# Minibinder contacts with a DarT domain-containing protein

The target was a DarT domain-containing protein.

Target sequence: MQGTDVYGVLKQIGVTNLYHANSVTTSCTFLEQGGLVSRGFVEDRGLKQTAQFSDESDKNNGIWHRIFLDHVDIHDRAGGKNHYGPVLFQLDLDILLRLAPRTEILVTRKNPVHWDRSDPDSERWFRSKDVLARRIHFGDFDKMLVIKIPSEKLDFPNGRALIILDDPQRKLSSGKNAYNHAKNRLKATVSPIDASIEHRECRRGCRCAREYAEDTIEEINVYFS

Starting binder sequence: MRRRLTVEQRVELFEAALRFVGSGNVERYRRDLRRLAPGYGAEDLVRFLQARYERQERLRERARRRGESSYELHRATRREFRRTYRAVLRLIRS

Co-folded model of the target and the binder:
Amino acid sequence: MQGTDVYGVLKQIGVTNLYHANSVTTSCTFLEQGGLVSRGFVEDRGLKQTAQFSDESDKNNGIWHRIFLDHVDIHDRAGGKNHYGPVLFQLDLDILLRLAPRTEILVTRKNPVHWDRSDPDSERWFRSKDVLARRIHFGDFDKMLVIKIPSEKLDFPNGRALIILDDPQRKLSSGKNAYNHAKNRLKATVSPIDASIEHRECRRGCRCAREYAEDTIEEINVYFS
Amino acid sequence: MRRRLTVEQRVELFEAALRFVGSGNVERYRRDLRRLAPGYGAEDLVRFLQARYERQERLRERARRRGESSYELHRATRREFRRTYRAVLRLIRS
């Protein structure tokens, strides 16, 4: 599918933004690069990124060099923290109208973590805008955009990145406030990008707050340092 | 006498365990453990890590059959990972 096809389908169901979540370390790499880059792009260049449990599965499924976007904030749809990290990039939907030539977009029928190696292409992907339009609903979090861009980079529009940063209400092992440390790292990154950071405090009693409270100190350090 | 691992070393071991649970790449994880915890014997570690990977694959397959959301699968995977990581730390300290 082309960017204009997917834009039309998502706009019709009321989507206004696309999202990408990651760790502080990986997000600093994105800011330095001026855009979202594939995990393969980062690896090939010896750049820094936080390990993810899906890394080898993504390589085996041929999606290691693709860029992933969600059409809904996972915090809104699931009520919990994002397992890929606390840094949530928010992009206007109209970025799909300005993609580089020869960019291809596929939409997952189910999250790749549920794919079996024997699953046929037709159980993995929506390839037709008409089929996608009949099957996708706003907030369907297992239908992710998987974008093949020749450069493997999706530039931040207008030199700006809008970030929603989770406040876990935790300290790093150093004793530093994890939210403040993460914000300072993102702002201190030498980058062509002006990062706008919105504070997100998970309310007491919500699933997100409980999950951050249950995290080990190693987990907090991995994602917020 | 075994020295206590620093938090930085534990973070590196946590990341190595995360890659292992996702891949089953025993040889890579064995190399990471040798680097991060020198002097640790490796013979039973390979069998232990393979069994943990097979358990993780069964967890993923069960989640797929039940139609569990990707969110719930990731949460269950993190719990299994924490158990694996803690068991590795005990083996290194023993």

Every effect below came from comparing predicted interfaces, so structures and outcomes alike were computed, not measured.

## The two ends of helix 1

The first candidate carried S23T, at a serine in binder helix 1 that rested against target Glu56. It scored below the starting design, which remained the baseline. The complex could not be modelled reliably, so the cost of threonine's extra methyl group went unexplained.

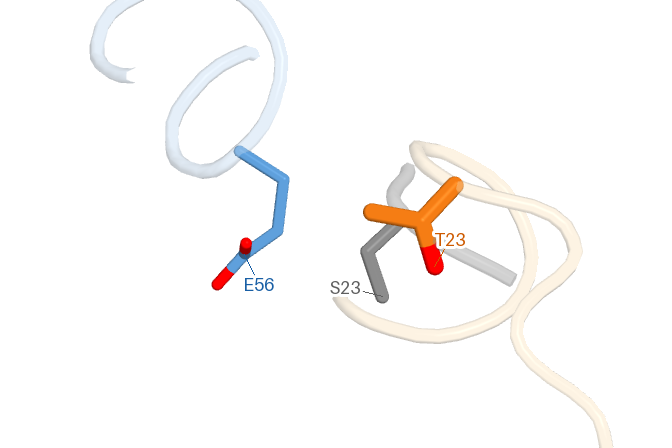
S23T beside target Glu56, with the old side chain in gray, the new one in orange and the target residue in blue. Throughout, dashed lines are the polar contacts of just the one model drawn; the text counts only contacts that most of the models share.

At the other end of that helix, V7A shortened a valine that touched target Ser173. This candidate ranked lower and had no dependable binding geometry. Alanine may have been too short to maintain the contact.

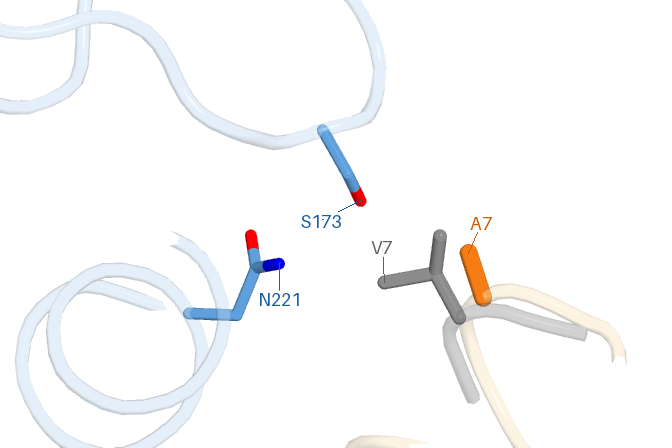
V7A with target Ser173 and Asn221.

## Binder His74 and the charged contacts

E61R/H74Y/R78Y altered helices 3 and 4. Binder Glu61 lay near the similarly charged target Asp116, and binder His74 nestled among target Phe53, His83, Tyr84 and Val113. Binder Arg78, though close to target Lys81, formed a salt bridge with target Glu219 and a hydrogen bond with target Tyr223. The combination was predicted to diminish binding, and the binder's placement became uncertain. Crowding at position 74 or the missing salt bridge may have outweighed any relief of repulsion at position 61.

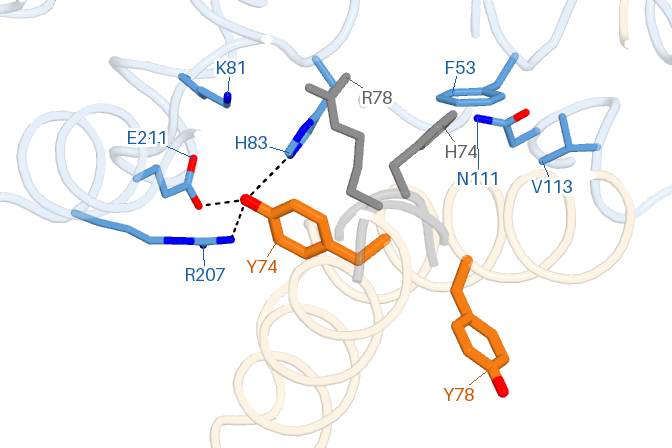
H74Y and R78Y among target residues including Phe53, Lys81, His83 and Val113.

In L18D/R19Y/H74F, binder His74 became phenylalanine, while Leu18 and Arg19, both lying against target Ala51, were also replaced. Predicted affinity was lower, with no trustworthy pose. A charge at the nonpolar position 18 or the loss of histidine's polar ring could have been responsible, but the effects could not be separated.

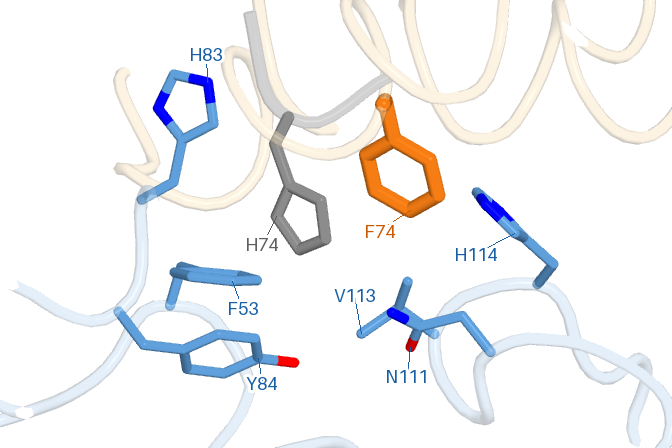
H74F with target Phe53, His83, Tyr84, Asn111, Val113 and His114.

E15Y/R19G/R78A replaced binder Glu15, which hydrogen-bonded to the backbone of target Ala51, along with the arginines that met target Ala51 and Glu219. The set was predicted to be damaging. No clear arrangement emerged, though lost polar contacts and glycine's tendency to loosen a helix were both plausible causes.

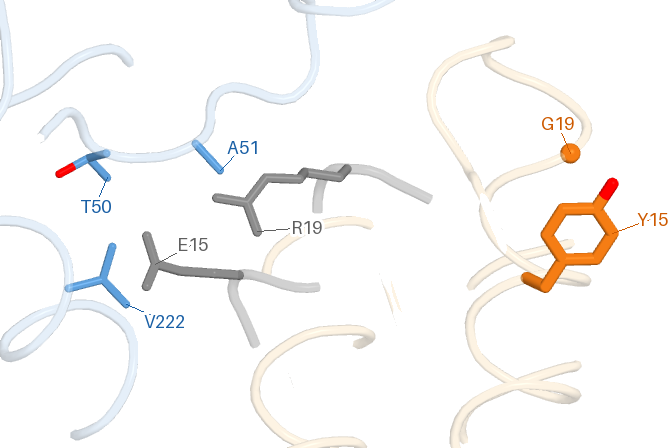
E15Y and R19G superimposed on the baseline pose, near target Thr50, Ala51 and Val222.

The next candidate, E15V/R64Q/R75W, changed binder Glu15 together with two other arginines. Arg64 leaned on target His114 and paired with target Asp116, while Arg75 bridged target Glu211 and Glu214. It ranked below the baseline and could not be placed with confidence. Neither glutamine nor tryptophan carries a positive charge, so the loss of these salt bridges probably contributed.

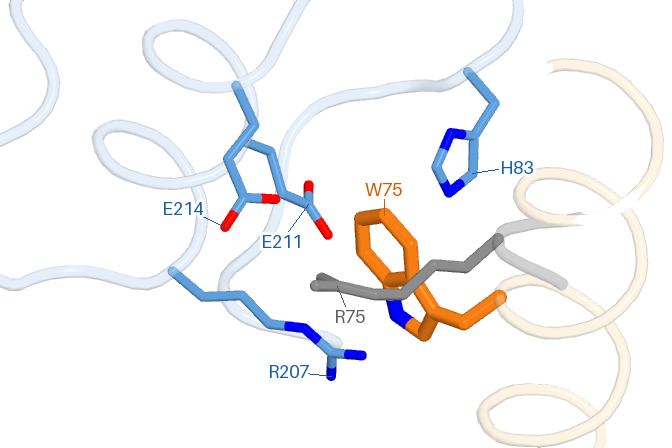
R75W overlaid on the baseline pose, with target His83, Arg207, Glu211 and Glu214.

R10N/E72A/H74L combined another replacement of binder His74 with changes to two ion pairs: binder Arg10 with target Glu218, and binder Glu72 with target Arg207. Predicted affinity fell, and the pose was unresolved. All three candidates lacking His74 had scored below the baseline, which suggested that histidine suited its partly polar surroundings, although it was never changed alone.

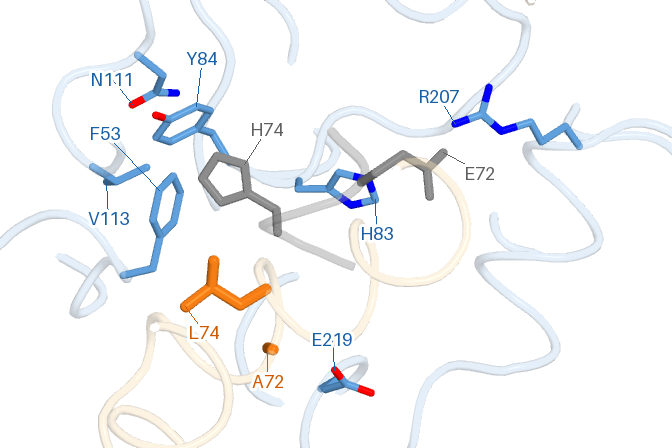
H74L and E72A with target residues including His83, Tyr84, Val113 and Arg207.

## The nonpolar face of helix 1 and the binder's arginines

F14V exchanged a helix 1 ring that lay across target Glu218, Glu219 and Val222. This single mutation was predicted to diminish binding. Its contacts could not be established, but valine probably covered less of the nonpolar surface offered by Val222 and the carbon stems of the glutamates.

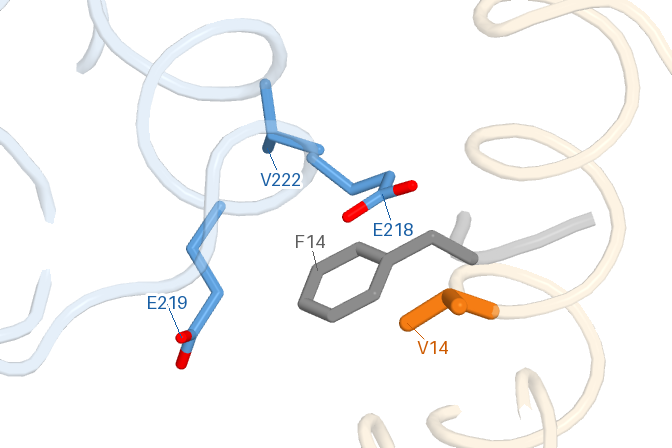
F14V facing target Glu218, Glu219 and Val222.

Three binder arginines changed in R19F/R64T/R78N: Arg19 beside target Ala51, Arg64 paired with target Asp116, and Arg78 paired with target Glu219. The candidate scored below the baseline, without a settled pose. Leaving acidic target residues short of partners was again a reasonable explanation.

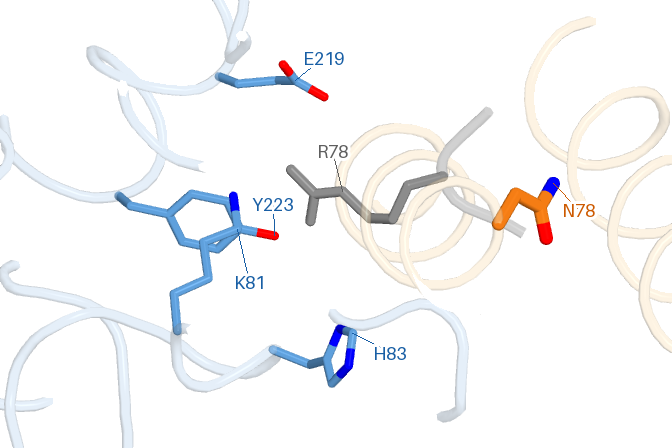
R78N with target Lys81, His83, Glu219 and Tyr223.

L18A trimmed the helix 1 leucine that contacted target Ala51. It ranked lower, and no reliable complex was obtained. Because alanine favors helices, lost packing seemed likelier than a weakened helix, a reading that also fitted the earlier candidate containing L18D.

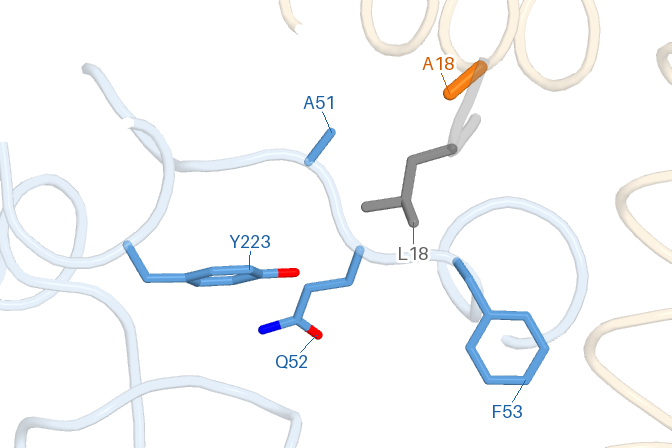
L18A placed on the baseline pose, near target Ala51, Gln52, Phe53 and Tyr223.

R75D reversed the charge of the helix 4 residue that sat near target Arg207 and paired with target Glu211 and Glu214. The reversal was predicted to be damaging and left the geometry uncertain. Together with the candidate containing R75W, it suggested that the two glutamates mattered more here than the nearby arginine.

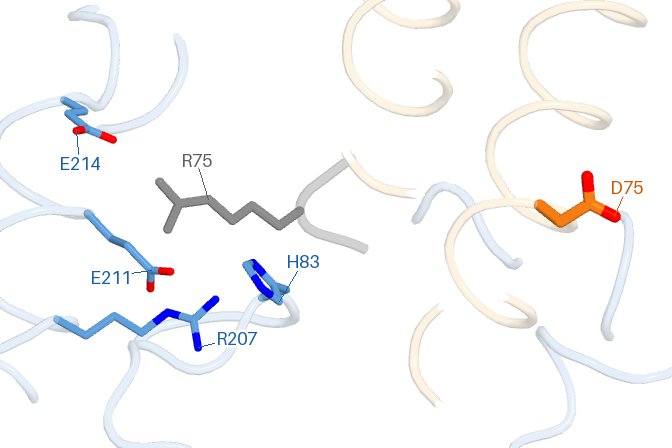
R75D superimposed on the baseline pose, among target His83, Arg207, Glu211 and Glu214.

In helix 3, R60V replaced an arginine that only grazed target Val113 and Trp115. Predicted affinity was lower, with no credible placement of the binder. Such faint contacts did not explain the result; valine's poor fit to helices may have played a part.

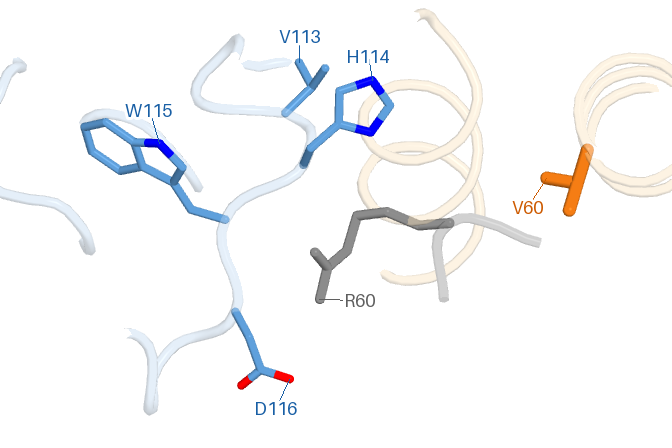
R60V overlaid on the baseline pose, beside target Val113, His114, Trp115 and Asp116.

## Around target Phe53 and Glu56

S23T/T77L/Y85F joined the threonine mutation beside target Glu56 to two changes in helix 4, where Thr77 touched target Phe53 and Tyr85 touched target Glu218. This candidate scored above the starting design and became the baseline, carrying all three mutations forward.

Binder Phe85 kept the Glu218 contact, whereas Thr23 only brushed target Glu56 and Leu77 only brushed target Val113. Target Phe53 now met binder Arg78 and Phe81 instead of His74. Binder Val11 also reached target Glu218, and binder Glu15 lost its hydrogen bond to target Ala51. Repacking around Phe53 may have helped. Since S23T alone had ranked lower, the benefit presumably depended on one or both helix 4 changes, but neither was isolated.

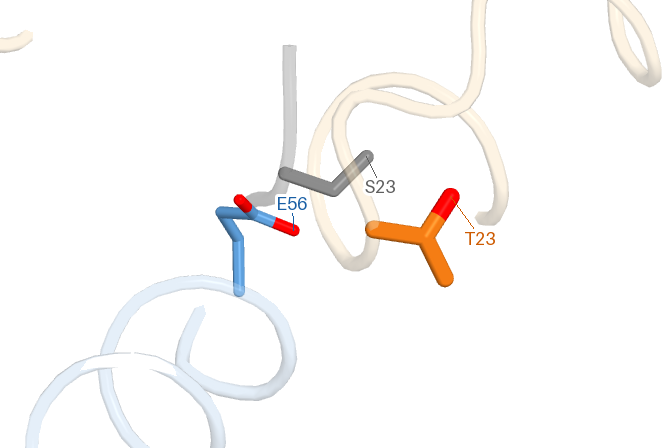
S23T beside target Glu56, with the previous binder superimposed on the new pose.

Y53K changed binder Tyr53, a helix 3 residue with no consistent target contact. It was predicted to boost binding greatly and joined the baseline. The new lysine formed a salt bridge with target Glu56. Packing was also gained between binder Tyr71 and target Gly80, binder Arg75 and target His83, and binder Leu77 and target Phe53. The long, positive side chain probably supplied a partner that Glu56 had lacked, and may have helped seat the rest of the interface.

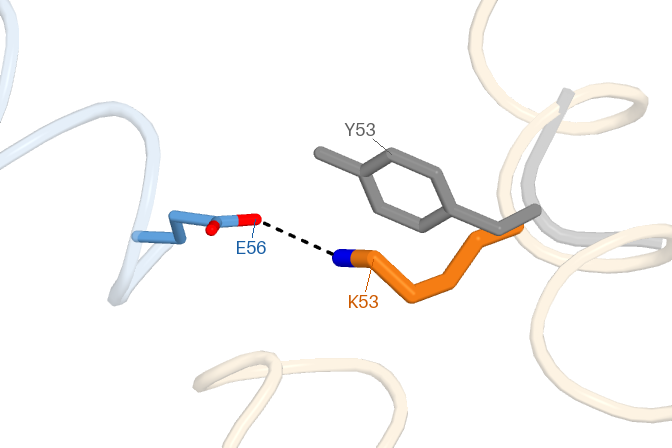
Y53K with target Glu56.

T23K/Y71E/L77S affected three binder sites. Thr23 skimmed target Asp55 and Glu56, and Leu77 rested on target Phe53. Tyr71 fitted against target Ile74, Ala78, Gly80, His83 and Arg207 and hydrogen-bonded to target Glu211. The candidate ranked far lower than the baseline and gave no dependable pose. Putting a negative charge near Glu211 in place of a well-packed ring was a likely cause, though the other mutations could have contributed.

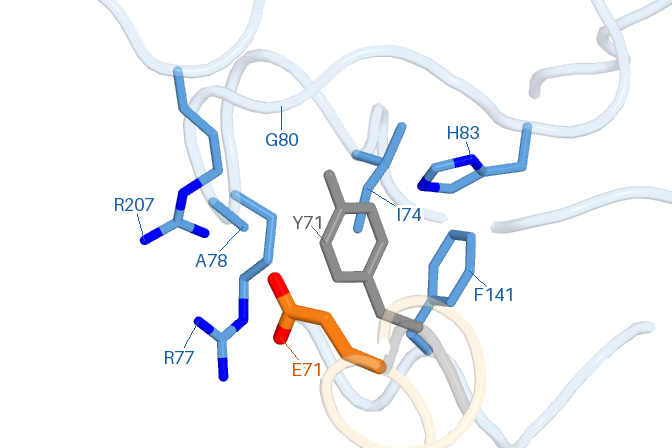
Y71E among target residues including Ile74, Ala78, Gly80, His83 and Arg207.

G22E added a side chain to a helix 1 glycine whose backbone hydrogen-bonded to that of target Glu56. Predicted affinity was much lower. The hydrogen bond survived and binder Glu22 pressed against target Gln52 and Phe53, but binder Val21 and Leu77 both lost contact with Phe53. The glutamate appeared to have displaced nonpolar partners better suited to that ring.

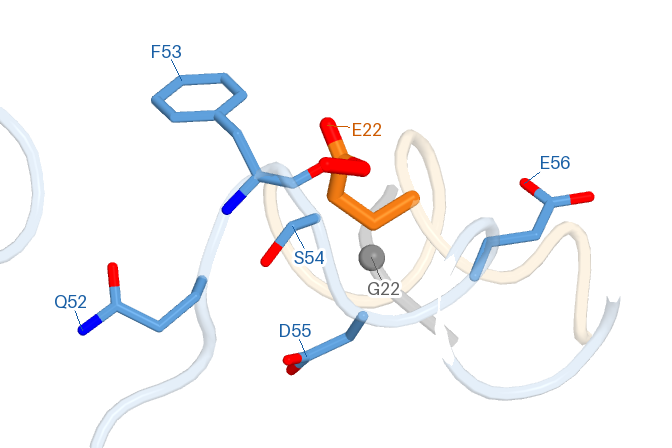
G22E alongside target Gln52, Phe53, Ser54, Asp55 and Glu56.

## Helix 3 salt bridges and the aromatic contacts

K53N/R64H/Y71T replaced the binder's partners for target Glu56 and Asp116, as well as the tyrosine lying against target Ile74, Ala78 and His83. It scored far below the baseline. Binder Asn53 and His64 made no lasting target contacts, and Thr71 scarcely reached target Ile74, His83 and Phe141. Neighboring interactions also disappeared: binder Glu72 with target Arg207, binder His74 with target Tyr84, and binder Arg75 with target His83. The shorter side chains apparently loosened several sites at once, with no single mutation clearly responsible.

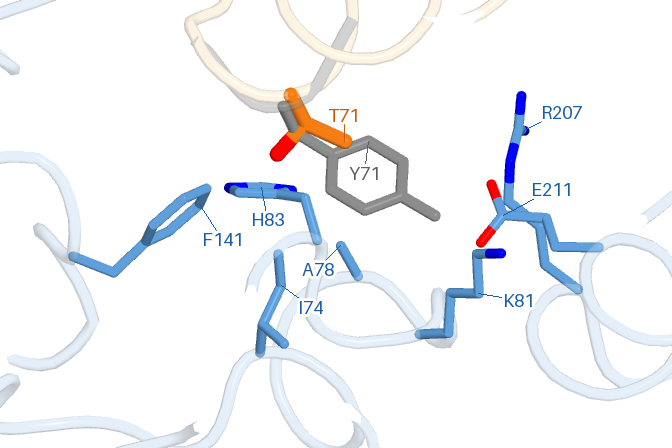
Y71T with target residues including Ile74, Ala78, His83, Phe141 and Glu211.

F14A removed the binder ring that covered target Glu218, Glu219 and Val222. The mutation was predicted to be severely damaging, and the baseline stayed unchanged. Ala14 retained only the Glu218 contact, and binder Leu77 came away from target Phe53. As with F14V, a small side chain seemed unable to span this patch.

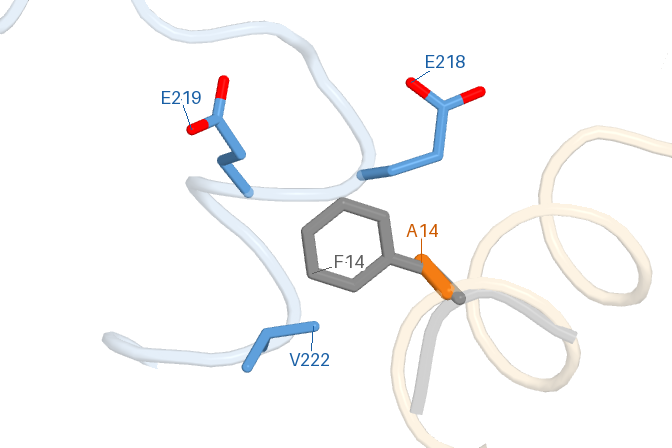
F14A facing target Glu218, Glu219 and Val222.

## The interface as a whole

The best design carried S23T/Y53K/T77L/Y85F. It ranked far higher than the starting design, and its interface was predicted with confidence.

Final binder sequence: MRRRLTVEQRVELFEAALRFVGTGNVERYRRDLRRLAPGYGAEDLVRFLQARKERQERLRERARRRGESSYELHRALRREFRRTFRAVLRLIRS

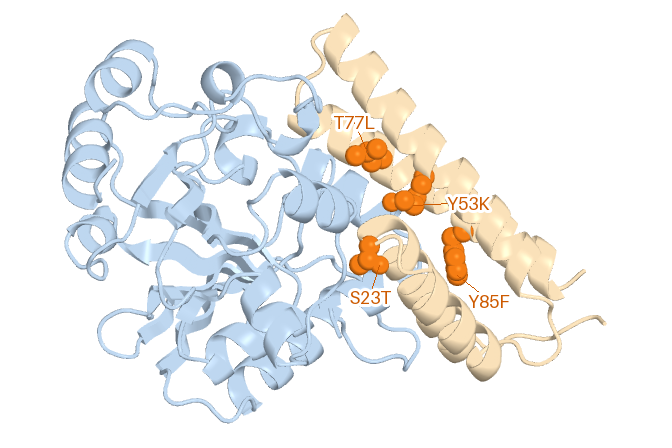
The final complex, with the target in pale blue, the binder in pale orange and the side chains of S23T/Y53K/T77L/Y85F as orange spheres.

The predictions favored long, positive binder side chains opposite the target's acidic residues. Single mutations supported Lys53 against target Glu56 and Arg75 against target Glu211 and Glu214. Binder Arg10, Arg64 and Arg78 followed the same pattern with target Glu218, Asp116 and Glu219, respectively, but were changed only in combinations.

They also favored substantial packing groups on the binder: a large ring at position 14 over target Val222 and its neighboring glutamates, valine rather than alanine at position 7, and leucine at position 18. Binder Leu18, Val21, Leu77 and Phe81 gave target Phe53 a nonpolar surround, with glycine preferred over glutamate at binder position 22. Binder Tyr71 and His74 combined ring packing with hydrogen bonds near target His83, although the evidence for them also came from grouped mutations.

The changes to avoid, according to these predictions, were shrinking the packing residues, removing or reversing the paired charges, and pushing a charged side chain into the cluster around target Phe53. Even a lightly contacting position, such as binder Arg60, could not be assumed free to change.